Exploring a nanobody's interface with a DUF6036 nucleotidyltransferase

The target is a DUF6036 family nucleotidyltransferase from Prosthecobacter sp.: MEISTLTHLLRSVRESAPDRKIIVFGSSSLFASFPDVDPELLGTAVTLDADFFIDPDDQTLREKLEANFGENHAFHNVTGHYGDFVDLRLSESFPEGWRERLVPVPGFDNVFALEPVDMAVTKVAATARSRLWRRLGKGGAERGMKDINTIVALLKGGRMCLDILKKRLDGMDYEPSLIVECSQVMREIEALV

The starting binder is a 121-residue nanobody (VHH), numbered sequentially rather than by an antibody scheme: EVQLVESGGGLVQPGGSLRLSCAASGSTISSYPNAWYRQAPGKGRELVAGIYTDGSPGYADSVKGRFTISRDNAKNTLYLQMNSLRPEDTAVYYCAFDEWFGRGSHFLTYWGQGTLVTVSS

The site is largely helical. The binder's CDR3 loop lies against target residues that include Phe25, Arg89, Leu90, Ala126 and Arg129, while CDR1, CDR2 and part of the framework gather around the target's Trp133 and Leu136. All structures and binding effects here are computed estimates that await experimental confirmation. Each round makes a change to the incumbent, the best design so far.

Round 1. Binder Phe107, in CDR3, rests against the target's Ala125, Ala126, Arg129 and Leu178. How is binding affected by F107E?

Result: Very negatively, the prediction says, and the starting design stays. The variant cannot be placed reliably on the target. Burying a carboxylate among mostly nonpolar groups is probably costly, even with an arginine nearby.

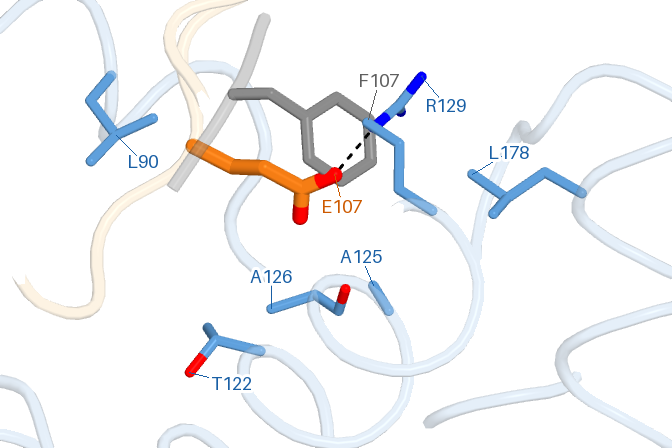
F107E, with the old side chain gray, the new one orange, and target residues including Ala125, Ala126, Arg129 and Leu178 blue. Dashes in these pictures mark polar contacts in a single prediction; some don't hold up in repeat predictions, and the text doesn't count them.

Round 2. Binder Pro57, in CDR2, only grazes the target's Lys138. True or false: P57T strengthens binding.

Result: False; predicted binding is essentially unchanged, and the proline stays. Threonine brushes target Lys138 and Gly139, while binder Tyr52 loses its contact with that lysine. This position seems too peripheral for the swap to matter.

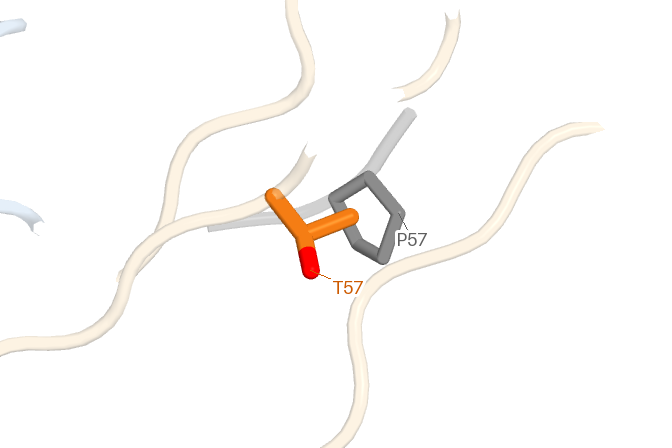
P57T, with no target residue near enough to be drawn.

Round 3. Binder Gly58, in CDR2, makes glancing contact with the target's Leu136. With G58I, does the binder become less sticky?

Result: Yes, it is predicted to be far less sticky, and the change is dropped. No dependable bound arrangement emerges. A branched side chain may not fit here, or the backbone may need glycine's flexibility.

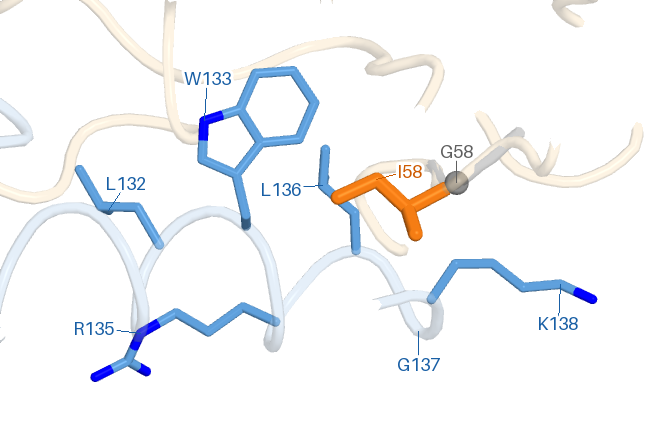
G58I laid onto the earlier design's pose, near target Leu132, Trp133, Leu136 and Lys138.

Round 4. Binder Tyr110, in CDR3, hydrogen-bonds to the target's Arg89. How is binding affected by Y110E?

Result: It isn't, really, in the prediction, so the incumbent stands. Glutamate forms a salt bridge with target Arg89, and binder Tyr37 gains a hydrogen bond to target Glu175. Charged groups give up favorable contact with water to pair, which may explain the even trade.

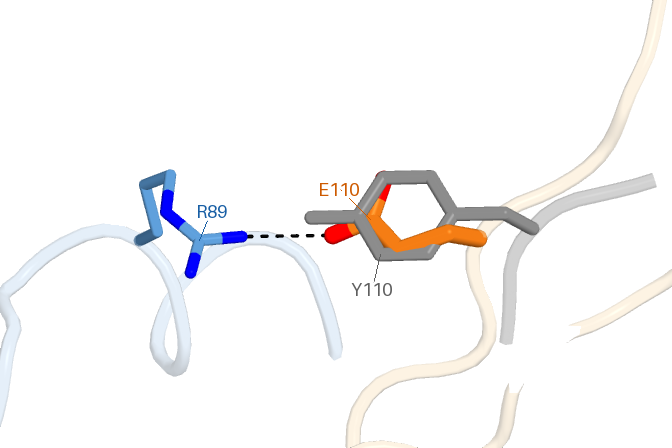
Y110E beside the target's Arg89.

Round 5. The ring of binder Phe107 sits among target Ala125, Ala126, Arg129 and Leu178. True or false: F107N strengthens binding.

Result: False; computed binding gets weaker, and phenylalanine stays. The variant's placement is too uncertain to read contacts from. Since asparagine is neutral, the loss suggests that the large nonpolar ring matters in itself, beyond any penalty for charge.

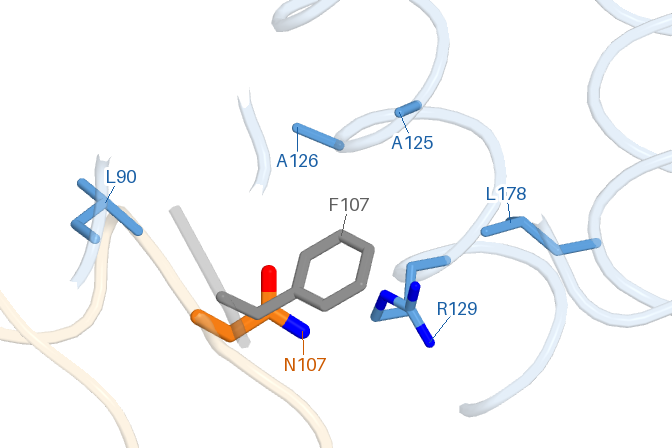
F107N among target Leu90, Ala125, Ala126, Arg129 and Leu178.

Round 6. Binder His106, in CDR3, lies against the target's Phe25 and Leu90. Does H106Y make the binder less sticky?

Result: No, it is predicted to become stickier, and this variant is the new incumbent. Tyrosine keeps both contacts, extends to target Thr122 and Lys123, and hydrogen-bonds to the target's Asp51, Lys123 and Gly26 backbone. A backbone hydrogen bond between binder Tyr59 and target Leu136 drops out of this model. Tyrosine likely suits the spot because its ring covers nonpolar surface while its hydroxyl reaches polar partners beyond.

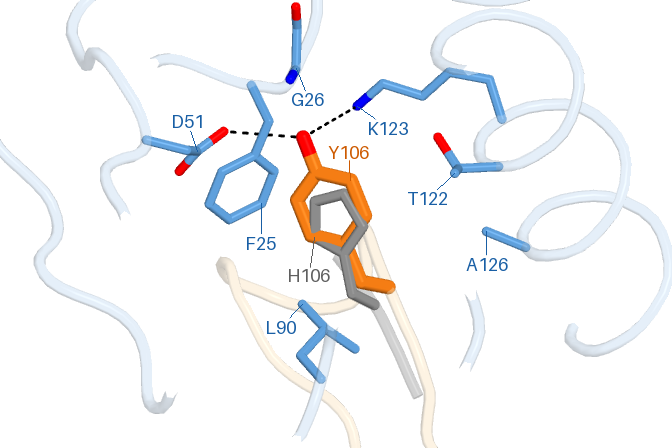
H106Y with target Phe25, Gly26, Asp51, Leu90, Thr122 and Lys123.

Round 7. Binder Pro33, in CDR1, leans on the target's Trp133. How is binding affected by P33M?

Result: Very positively, by the computed estimate, so the incumbent now carries H106Y+P33M. Methionine rests on the same tryptophan. Elsewhere, binder Arg45 gains contact with target Pro176, binder Tyr52 hydrogen-bonds to the backbone of target Trp133, and the salt bridge from binder Arg103 to target Asp84, also seen in the starting design, is picked up again. The longer, flexible side chain may fit the indole ring better and help its neighbors settle.

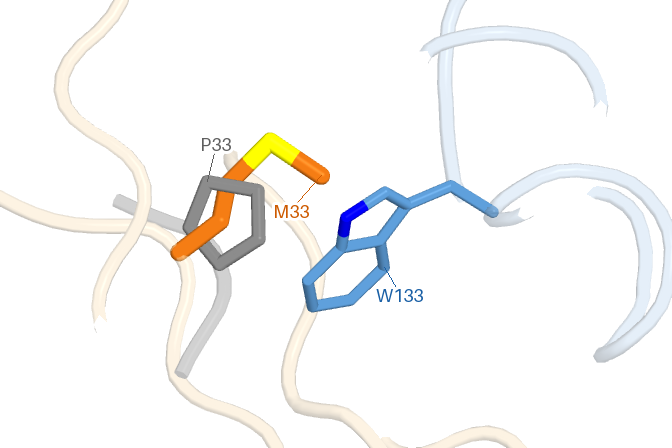
P33M beside the target's Trp133.

Round 8. Binder Leu108, in CDR3, nestles against target Arg89, Leu90, Glu92 and Ser93. True or false: L108N strengthens binding.

Result: False; modelled binding weakens, and leucine stays. Asparagine touches target Leu90 and Ser93 and hydrogen-bonds to their backbones, but binder Tyr106 loses target Asp51 and binder Arg103 loses target Asp84. The new bonds, including one from binder Ser105 to target Lys123, apparently cannot replace leucine's broader fit.

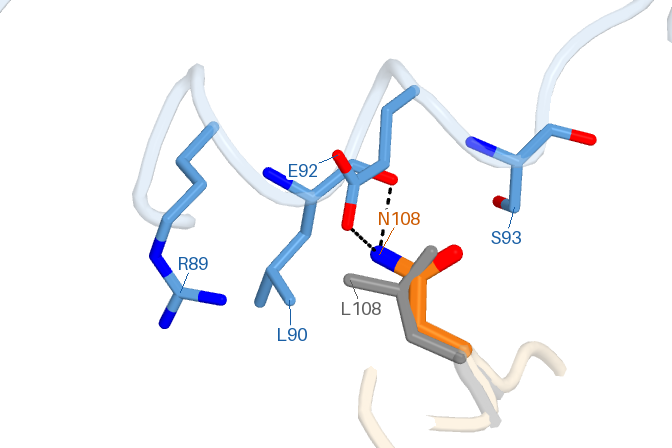
L108N with target Arg89, Leu90, Glu92 and Ser93.

Round 9. Binder Met33 lies against the target's Trp133. With M33G, does the binder become less sticky?

Result: Yes, far less sticky in the prediction, so methionine is kept. Glycine hardly reaches the tryptophan, and the contacts gained elsewhere in round 7 disappear. This supports the idea that side-chain bulk here steadies the wider interface.

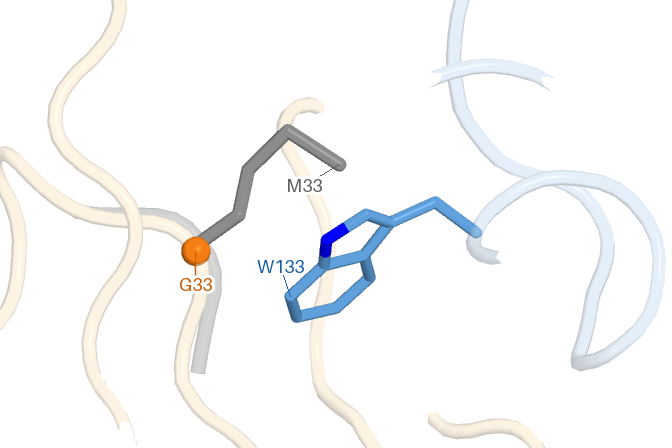
M33G beside the target's Trp133.

Round 10. In the incumbent, binder Phe107 still meets target Ala125, Ala126, Arg129 and Leu178. How is binding affected by F107L?

Result: Negatively, by a large predicted margin, and the change is discarded. Of those partners, leucine keeps only Arg129, though its backbone hydrogen-bonds to target Ser93. Nearby contacts shuffle, and binder Arg103 loses target Asp84. Being hydrophobic is apparently not enough, and the pocket seems to need the ring's size and shape.

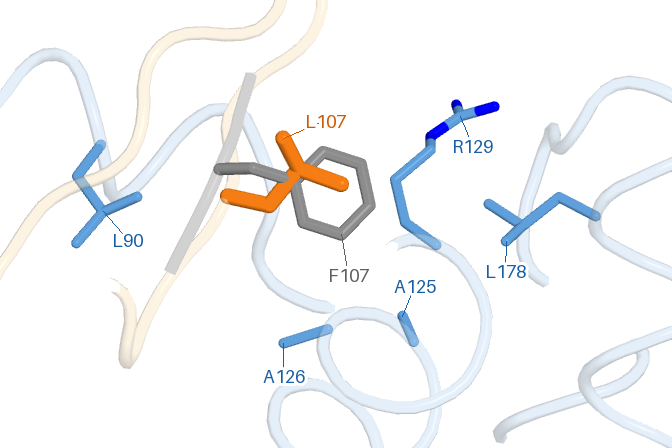
F107L among target Leu90, Ala125, Ala126, Arg129 and Leu178.

Round 11. Binder Leu108 spans the target's Arg89, Leu90, Glu92 and Ser93. True or false: L108S strengthens binding.

Result: False; binding is expected to weaken, and the incumbent holds. Serine only skims target Leu90 and Ser93. Binder Glu99, Trp100 and Phe101 pick up contacts, but binder Tyr106 loses target Asp51 and Leu90. A small side chain probably lets the loop shift into a poorer fit.

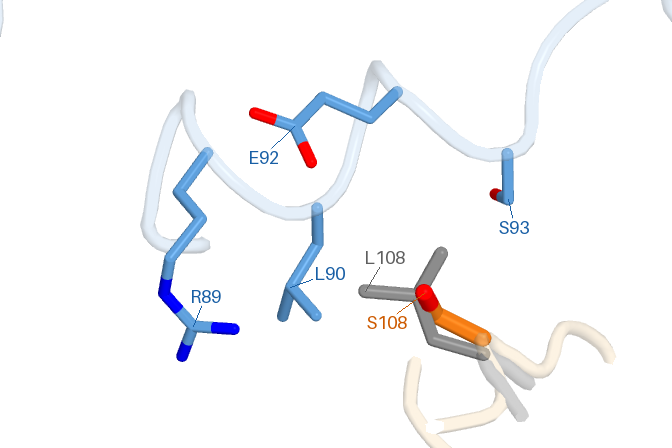
L108S with target Arg89, Leu90, Glu92 and Ser93.

Round 12. Binder Asp54, in CDR2, has no lasting contact with the target. Does D54Q make the binder less sticky?

Result: Yes, much less sticky as modelled, so aspartate remains. Glutamine finds no stable partner either, while binder Arg45 loses target Pro176 and binder Arg103 loses target Asp84. Local contacts do not explain so large a drop, though the aspartate may help shape CDR2.

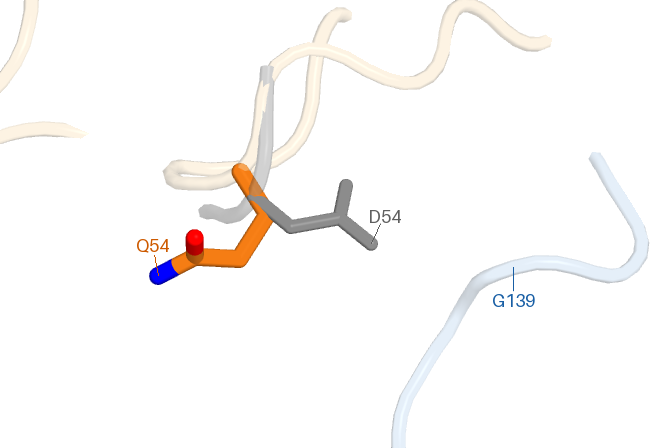
D54Q near the target's Gly139.

Round 13. Binder Leu108 covers a helical patch made of target Arg89, Leu90, Glu92 and Ser93. How is binding affected by L108Q?

Result: Negatively, according to the prediction, and leucine is retained. Glutamine holds on to target Leu90 alone. Other CDR3 residues gain contacts, but binder Tyr106 parts from target Asp51 and binder Arg103 from target Asp84. A longer polar side chain seems no substitute for a branched nonpolar one.

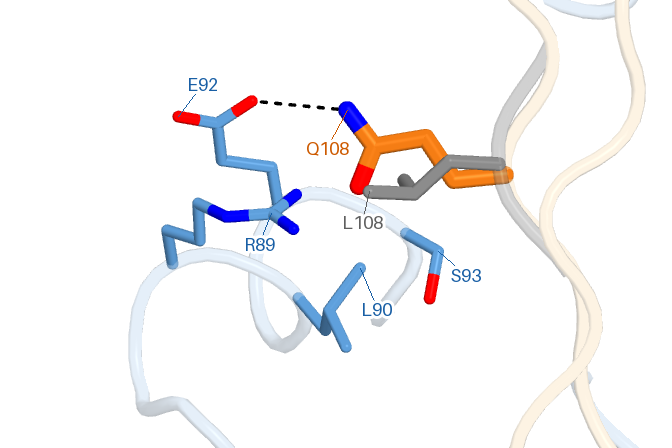
L108Q with target Arg89, Leu90, Glu92 and Ser93.

Round 14. Binder Ser56, in CDR2, does not consistently touch the target. True or false: S56M strengthens binding.

Result: False; predicted binding gets weaker, and serine stays. Methionine just brushes target Lys138, and the binder's Arg45 and Arg103 lose the same contacts as in round 12. The cause is unclear, but the added bulk may disturb the loop without finding a surface to cover.

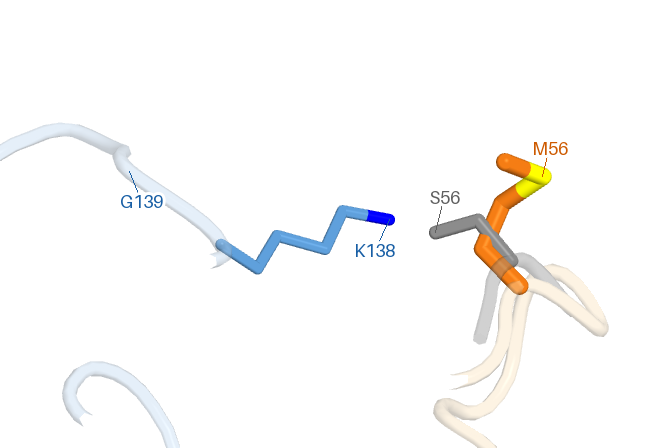
S56M near the target's Lys138 and Gly139.

Round 15. Binder Ser105, in CDR3, lightly touches target Lys123, Ala126 and Arg143. With S105N, does the binder become less sticky?

Result: No, it is computed to be about equally sticky, and the incumbent is unchanged. Asparagine hydrogen-bonds to target Arg143, which probably just repays the bonds both groups would otherwise make with water.

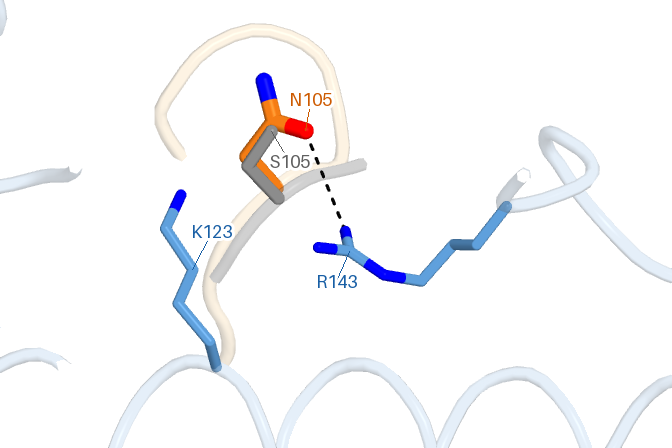
S105N with the target's Lys123 and Arg143.

Round 16. Binder Leu108 touches the target's charged Arg89 and Glu92, along with its Leu90 and Ser93. How is binding affected by L108E?

Result: Negatively, in the model, so the change is not kept. Glutamate contacts target Leu90 and Ser93 and hydrogen-bonds to the latter's backbone, but sits near the negative charge of target Glu92. Binder Tyr106 again loses target Asp51, and binder Arg103 loses target Asp84. Repulsion may contribute, yet neutral replacements also fall short, so lost nonpolar packing is the likelier common cause.

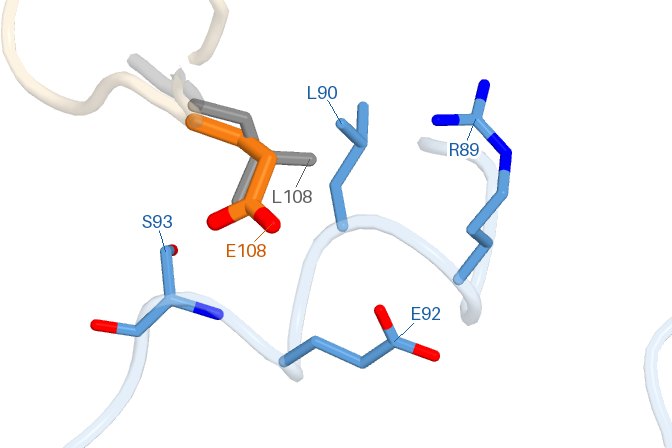
L108E with target Arg89, Leu90, Glu92 and Ser93.

Round 17. Binder Tyr106 fits against target Phe25, Leu90, Asp51 and Lys123, hydrogen-bonding to the aspartate and the lysine. True or false: Y106L strengthens binding.

Result: False; binding is predicted to weaken, and tyrosine stays. Leucine contacts target Phe25, Leu90 and Phe94, but its side chain cannot hydrogen-bond, and binder Arg103 loses target Asp84. As with histidine, the missing links to target Asp51 and Lys123 are the likely shortfall.

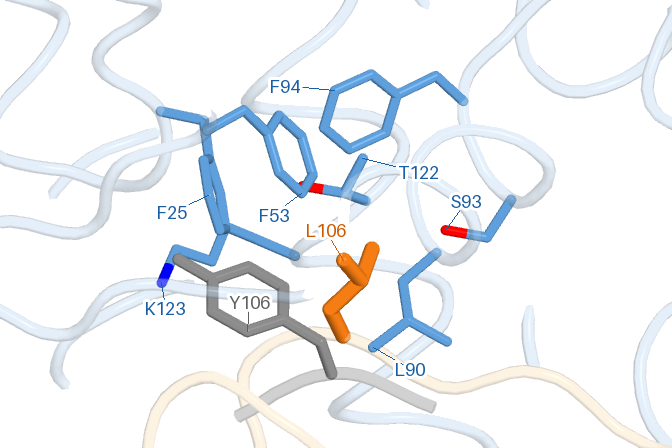
Y106L among target residues including Phe25, Leu90, Phe94 and Lys123.

The best design overall is H106Y+P33M, with a confidently modelled interface and far better predicted binding than the start: EVQLVESGGGLVQPGGSLRLSCAASGSTISSYMNAWYRQAPGKGRELVAGIYTDGSPGYADSVKGRFTISRDNAKNTLYLQMNSLRPEDTAVYYCAFDEWFGRGSYFLTYWGQGTLVTVSS

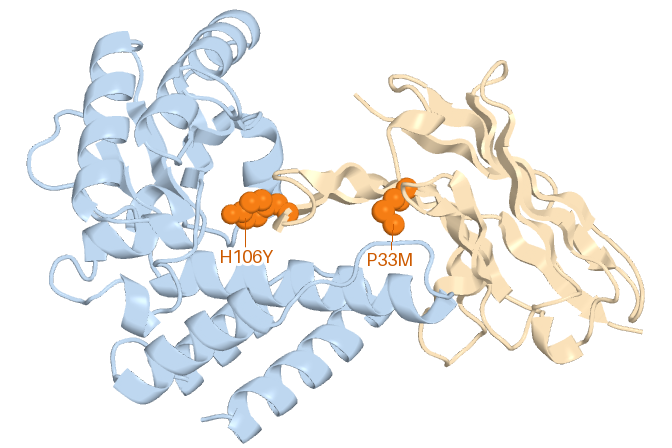
The final complex, with the target pale blue, the binder pale orange, and the binder's changed side chains, Met33 and Tyr106, as orange spheres.

What does this target want from a binder? The predictions favor well-fitted, sizeable side chains at binder positions 106 to 108. Position 106 does best with tyrosine, whose ring lies on target Phe25 and Leu90 while its hydroxyl reaches target Asp51 and Lys123. Position 107 favors phenylalanine's ring against target Ala125, Ala126, Arg129 and Leu178. Position 108 favors nonpolar leucine beside target Leu90, where it may also hold binder Tyr106 in place, since every replacement tried costs that tyrosine its bond to target Asp51.

Outside CDR3, the predictions favor a long, flexible nonpolar side chain at binder position 33, where methionine meets target Trp133. Salt bridges surround these contacts in the final model, joining binder Asp98, Glu99 and Arg103 to target Arg129, Arg89 and Asp84 respectively, though no round tests them directly.

The predictions argue against smaller or polar residues at binder position 107, polar or acidic ones at 108, and removing the side chain at 33. They also advise caution about enlarging the binder's Asp54, Ser56 or Gly58, however little these touch the target. A new hydrogen bond at binder position 105 or a salt bridge at 110 brings no clear predicted gain.